A minibinder against a DUF177 domain-containing protein

The starting design was an 86-residue, three-helix minibinder set against a DUF177 domain-containing protein from Limisphaerales.

Target sequence: MKPLQVSLERLVREEVRLAGTLTAEELELETRDAMIAVAGPLRYAFQVTRVTNDLLLEGRLEIELDCTCVRCLRPVRHRVLLEDWRCVVPLTGPERVIPEGDVVDLTPYVRDDILLAFPLHPLCEPGCPGLLHSESGRAASTGFQEGWGAPSVWSKLDELNLE

Starting binder: FNAIVEAFREESAPVLEEVGSEELRELYELIIRKLKRQVRYAEVILRKAGGGDRRLRRRLFREVLELAKELYRKLVERARRIRARQ

A model of the two together, with the target as the first chain:
Amino acid sequence: MKPLQVSLERLVREEVRLAGTLTAEELELETRDAMIAVAGPLRYAFQVTRVTNDLLLEGRLEIELDCTCVRCLRPVRHRVLLEDWRCVVPLTGPERVIPEGDVVDLTPYVRDDILLAFPLHPLCEPGCPGLLHSESGRAASTGFQEGWGAPSVWSKLDELNLE
Amino acid sequence: FNAIVEAFREESAPVLEEVGSEELRELYELIIRKLKRQVRYAEVILRKAGGGDRRLRRRLFREVLELAKELYRKLVERARRIRARQ
Repeated sequence: MKPLQVSLERLVREEVRLAGTLTAEELELETRDAMIAVAGPLRYAFQVTRVTNDLLLEGRLEIELDCTCVRCLRPVRHRVLLEDWRCVVPLTGPERVIPEGDVVDLTPYVRDDILLAFPLHPLCEPGCPGLLHSESGRAASTGFQEGWGAPSVWSKLDELNLE
Repeated sequence: FNAIVEAFREESAPVLEEVGSEELRELYELIIRKLKRQVRYAEVILRKAGGGDRRLRRRLFREVLELAKELYRKLVERARRIRARQ
């Protein structure tokens, strides 16, 4: 039985609080970044509440990573902390979770949000200059220029917030 | 709210096509799942608040939009790293 499984019938009657640890293997954490390694188990503490046709997960997730600075290659310990973690698990609609009998496994939802919280470019410190300043500072010279922040679909959406 | 997810899809399509990487596609799919969940979360919160709170709706909309912009930046930076290796 996986530790992040909950009974749907029980959730109709009461909230469920889950707390404990999960190994990287239990989470099926797969990183394609050689600069990031999981340093220990995920520590979790959250509650699961049923709200009509959704499960609401609220709490805290924490995991430590052993990273390699992408600029100077020195090791650095990075702590990922989701202190106000909020997630919804739909019970209906196209994105609904598929239960196994009466049981729903919440592991994929924890895994997804933890993976997204991993640092994109681990640095030993924010201002690390590294030894390859011209090459790493020349990332834009790879011939691709992103116009992020230019007038675009995001600008149109900013206007829609008046709806 | 779904307009945010569709905007993300539209902005991401040329990046995905240009870089053509399984690694990038996996990140894209993860981001799409996260955005859809955040949209659903916002809708649940609005429904619990009575559904007519326009100030809350604006705040939640802005939060999801800012998340989408942040995640788009992550996607682009990953694409640049992958391109640099090619």

The binder's second helix ran from the target's strand residues V51, L56 and V88 to its helical residues D112, D113 and L116, mixing hydrophobic packing with salt bridges. The first and third helices met the target's C-terminal stretch around W154. All structures and binding effects described here are computational predictions, and none was measured in a laboratory. Each trial mutated the parent, meaning the best design up to that point.

In the first trial, E11A+A68G+R81I was likely neutral for binding relative to the parent. In helix 3, the binder's R81 had formed a salt bridge with target D33 and a hydrogen bond to the L120 backbone. Isoleucine, which can make neither, rested against target L120 and H121. The binder's A11 still packed on target W154, and position 68 only grazed that ring before and after. The parent was kept.

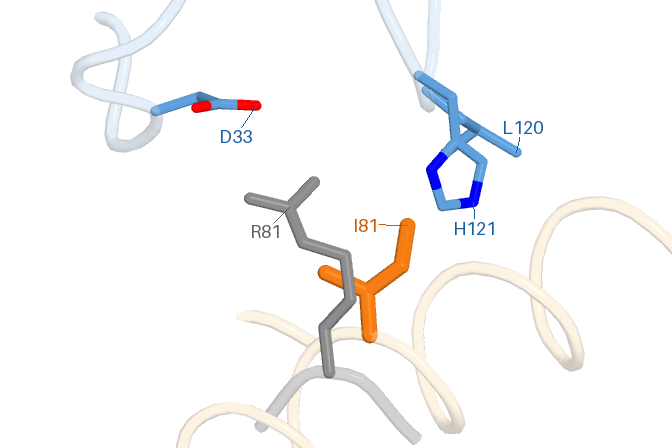
R81I beside target D33, L120 and H121, with the old side chain gray, the new one orange and target residues blue. Dashes in these pictures mark polar contacts in a single prediction; only those that persist from model to model count as bonds in the text.

Computationally, the binder carrying R78K+R81I bound better than the parent, and it became the new parent. I81 again lay on target L120 and H121, while K78 packed on L120, which the arginine had only brushed. The binder's K74 also reached that leucine. Gathering aliphatic carbon around it may have helped, though neither mutation was tested alone.

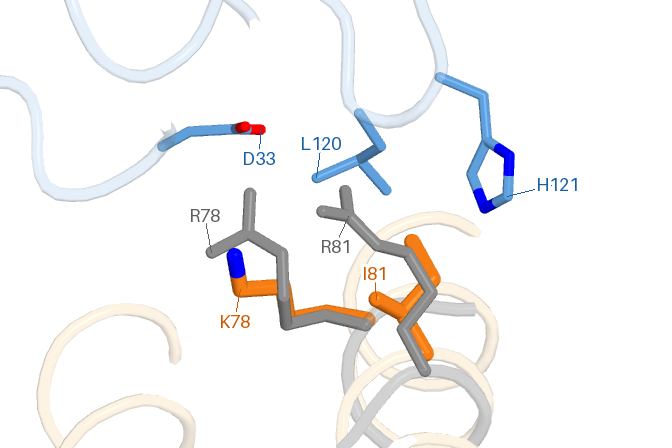
R81I and R78K with target D33, L120 and H121.

With R33F+E66D+Y72V applied, binding was predicted to fall, and the set was dropped. Phenylalanine removed the helix 2 salt bridge from binder R33 to target D112, and the binder's R37 lost its bridge to the same aspartate. In helix 3, V72 gave up the tyrosine's hydrogen bond to the target G149 backbone and scarcely reached W154. D66 withdrew a negative charge from beside target D158, but any relief was apparently outweighed.

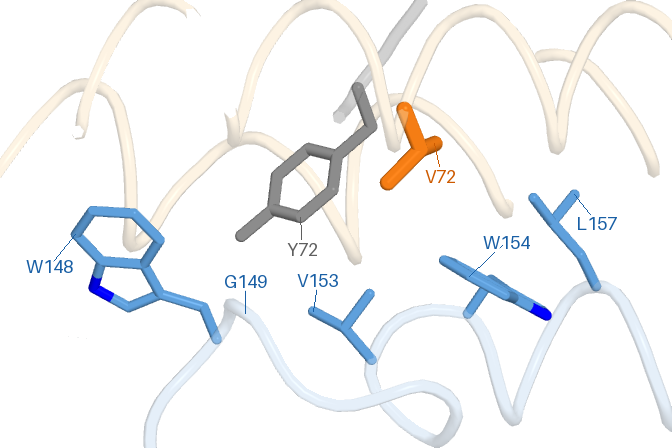
Y72V with target W148, G149, V153, W154 and L157.

For V15I+E18A+Q38M, predicted affinity stayed flat, and the parent stood. In helix 1, isoleucine packed on target W148 as valine had, while A18 lost the glutamate's hydrogen bond and most of its contact with that ring. M38 gave up the glutamine's bond to the target R86 backbone. Neither hydrogen bond appeared essential.

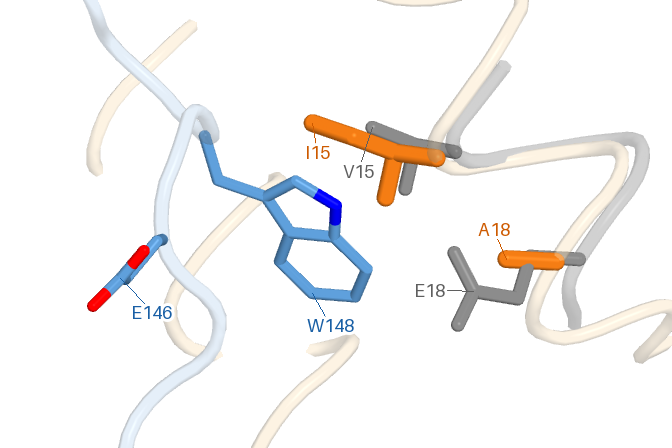
E18A and V15I with target E146 and W148.

E11Y+I31Y was likely detrimental to binding and was not retained. The binder's Y11 kept the packing on target V153 and W154 and added a bond to the V153 backbone, and Y31 made fuller contact with target L116. Elsewhere, however, binder F8 left target W154, I81 left L120, and K74 lost its bond to the F118 backbone. The larger rings may have displaced their neighbors.

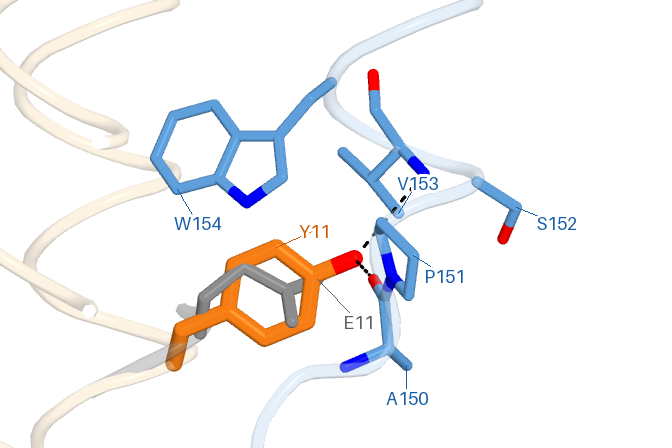
E11Y with target A150, P151, S152, V153 and W154.

The binder carrying Q38R+K69E+Y72Q was computed to bind comparably to the parent, which remained in place. R38 traded a backbone hydrogen bond for a like-charge approach to target R86, and E69 lost the lysine's salt bridge to target D158. Q72, unlike the earlier valine, still packed on target G149 and W154, and it hydrogen-bonded to W154. Reach may have mattered more than aromaticity at this position.

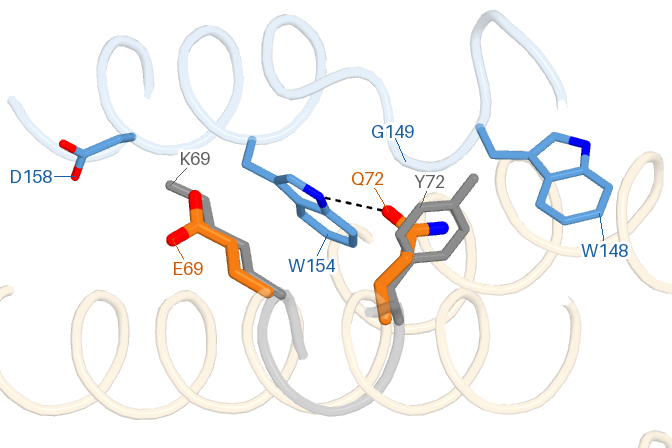
Y72Q and K69E with target W148, G149, W154 and D158.

When K36H+R40N was introduced, predicted binding went down, and the pair was discarded. The binder's K36 had formed a salt bridge with target E95. Its R40 had paired with target D54, lain across V88 and P90, and bonded to the T92 backbone. The shorter, largely uncharged replacements made only glancing contacts, suggesting that this acidic surface suited long basic side chains.

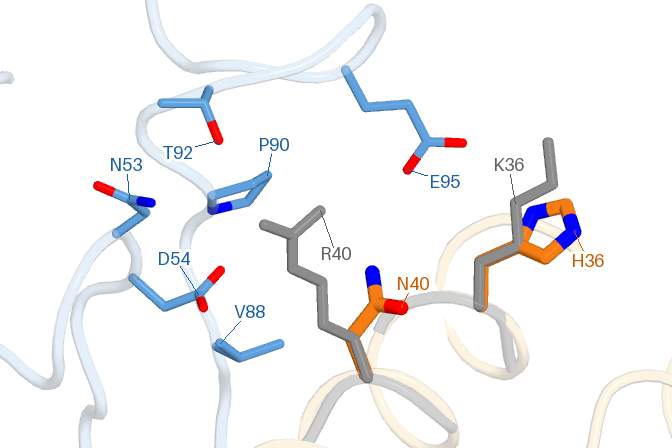
R40N and K36H with target N53, D54, V88, P90, T92 and E95.

For V39A+Y41R+R57Y, predicted affinity rose, and this design became the parent. The contacts did not readily explain why. Binder position 39 made no lasting contact in either form, and Y57 only skimmed target N161. R41 kept the tyrosine's packing on target R86 and V88, but lost L56 and a hydrogen bond to target E58, and brought its charge near R86. The binder's R58 gained a backbone bond to target N161, although that bond had also appeared in trials without improvement.

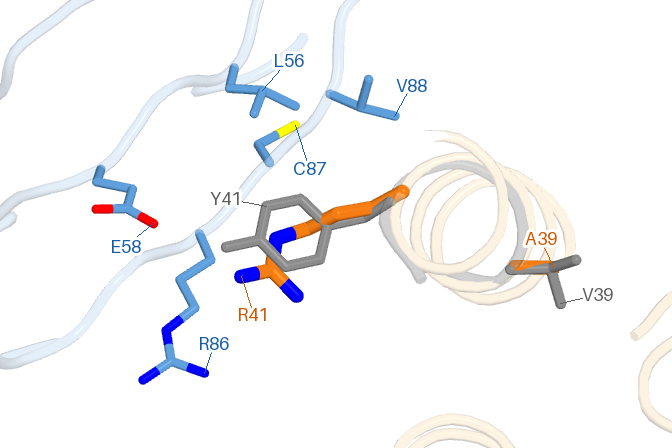
Y41R and V39A with target L56, E58, R86, C87 and V88.

Relative to the new parent, E11D+L71I+R80K was likely harmful to binding and was set aside. The shorter D11 hydrogen-bonded to target W154 but no longer packed on V153. In helix 3, the β-branched I71 lost the leucine's contact with target L116, and K80 moved from target W148 to F144. Although each mutation was conservative, together they appeared to loosen the hydrophobic packing.

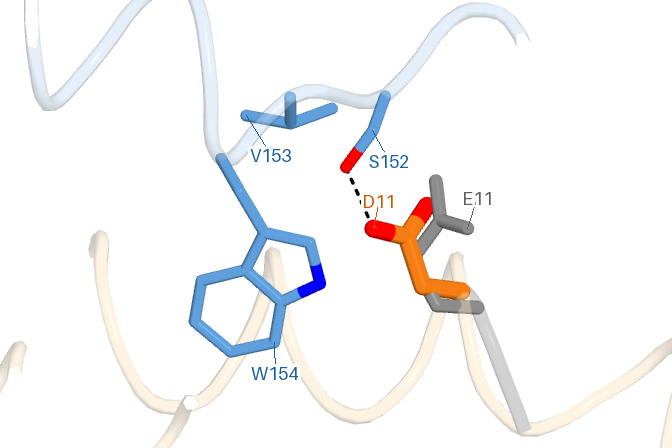
E11D with target S152, V153 and W154.

In the models, the binder carrying V44R+R58N bound less well than the parent, so neither mutation was kept. The binder's V44 had nestled against target V51, D54 and L56, whereas arginine retained only L56, and other helix 2 contacts fell away. N58 lost the backbone bond to target N161 and scarcely met E163. A long, charged residue probably fitted poorly where valine had sat, though either loss could have been responsible.

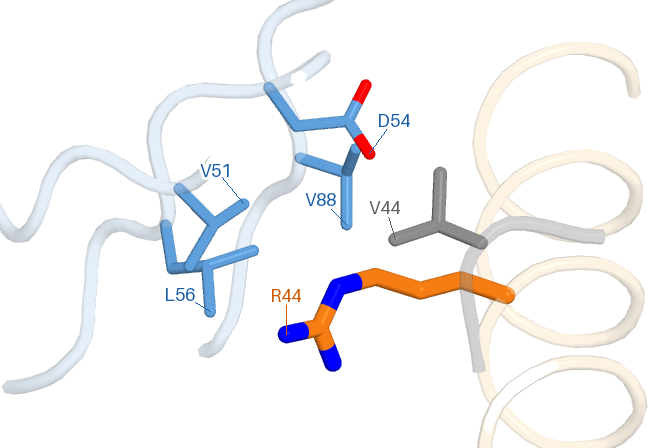
V44R with target V51, D54, L56 and V88.

With L27D+R37H applied, binding was predicted to drop sharply, and the parent was retained. No reliable bound arrangement emerged, so only the old contacts could be read. In helix 2, R37 had packed on target Y109 and paired with D112, a role difficult for the shorter, mostly neutral histidine. Binder L27 had lain at the edge of target L116 and L120, where aspartate would put a charge in greasy surroundings and might also destabilize the helix.

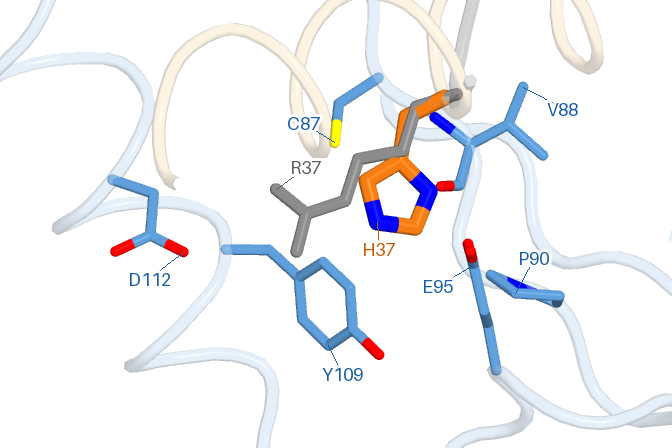
R37H with target C87, V88, P90, E95, Y109 and D112.

For R41F+K74R+E77R, predicted affinity was lower, and the set was not adopted. The binder's F41 regained target L56 and removed the like-charge approach to R86. R74 preserved the lysine's bonds to the target L116 and F118 backbones, and R77 packed on L120 as glutamate had. These contacts did not account for the decline.

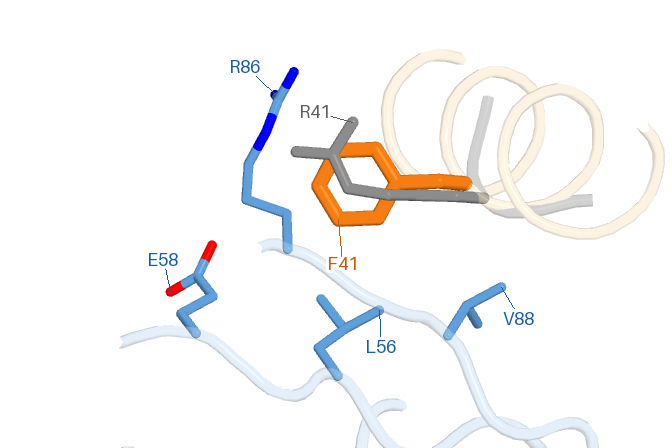
R41F with target L56, E58, R86 and V88.

A3E was likely beneficial for binding, and it was carried into the next parent. As a lone mutation it could take the credit, yet both alanine and glutamate only grazed target L157. A negative charge near the start of helix 1 can favor the helix dipole, which offered a possible explanation outside the interface.

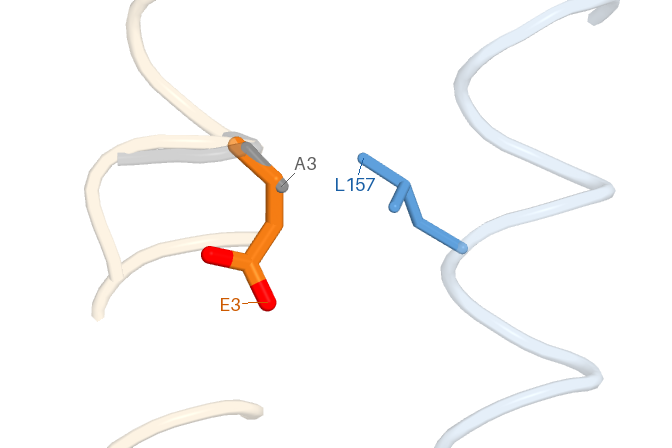
A3E with target L157.

Computationally, the binder carrying E11S bound about as well as the parent and did not replace it. Serine gave up target V153, but packed on P151 and W154 and hydrogen-bonded to W154. The glutamate's charge and length thus seemed dispensable, so shortening alone was unlikely to explain the decline in the trial containing E11D.

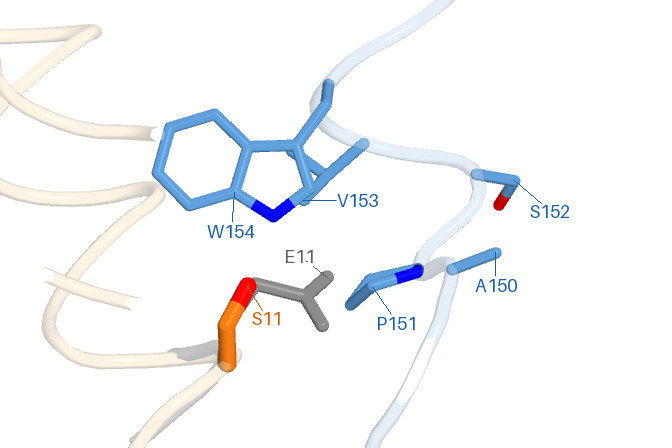
E11S with target A150, P151, S152, V153 and W154.

When E22R+A68G was applied, predicted binding held level, and the parent was unchanged. The binder's E22 had made no persistent contact, and arginine only brushed target R32. Glycine removed the methyl group with which binder A68 had packed on target W154, at no evident cost.

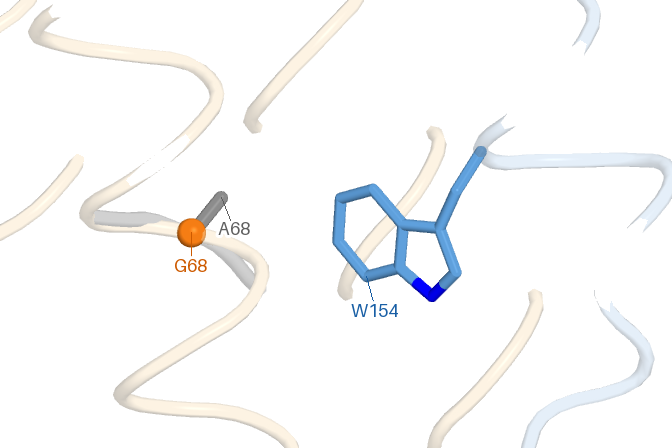
A68G with target W154.

For I4V+A68G+K74R, predicted affinity was again flat, and the parent stayed. Binder V4, like isoleucine, lay at the margin of target W154 and L157, and G68 again loosened contact with W154. R74 reproduced the lysine's packing on target L116 and L120 and its bonds to the L116 and F118 backbones. Either basic residue seemed able to serve, pointing toward R41F or E77R as the source of the earlier decline.

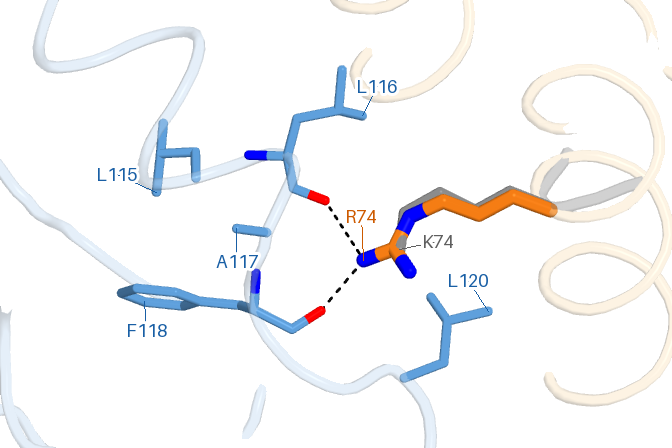
K74R with target L115, L116, A117, F118 and L120.

The best design overall carried A3E+V39A+Y41R+R57Y+R78K+R81I. It was predicted to bind far better than the starting design, with a confidently modelled interface.

Final binder: FNEIVEAFREESAPVLEEVGSEELRELYELIIRKLKRQARRAEVILRKAGGGDRRLYRRLFREVLELAKELYRKLVEKARIIRARQ

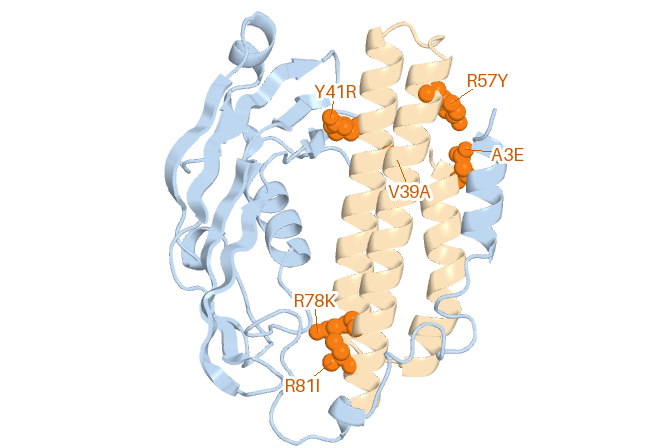
The final complex, with the target pale blue, the binder pale orange and side chains that differ from the start as orange spheres.

The predictions favored a binder whose second helix offered long basic side chains to the target's acids: R33 and R37 to D112, K34 to D113, K36 to E95 and R40 to D54. They also favored a compact hydrophobic residue at binder position 44, against target V51 and L56. In helix 3, the preferred arrangement had L71 on target L116, lysine or arginine at 74 to bond the neighboring backbone, and K78 with I81 around target L120. Target W148 and W154 were enclosed by helices 1 and 3, where binder position 72 appeared to need a far-reaching side chain, while positions 11, 18 and 68 tolerated small ones. Glutamate was preferred at binder position 3, and arginine at 41 belonged to a favored set, although contacts explained neither.

The predictions disfavored sets that stripped the basic residues from helix 2, added bulk at binder positions 11 and 31 or at 44, or, most strongly, combined an acid at 27 with the loss of R37. Because most mutations were tested in groups, these preferences applied more securely to the combinations than to any single residue.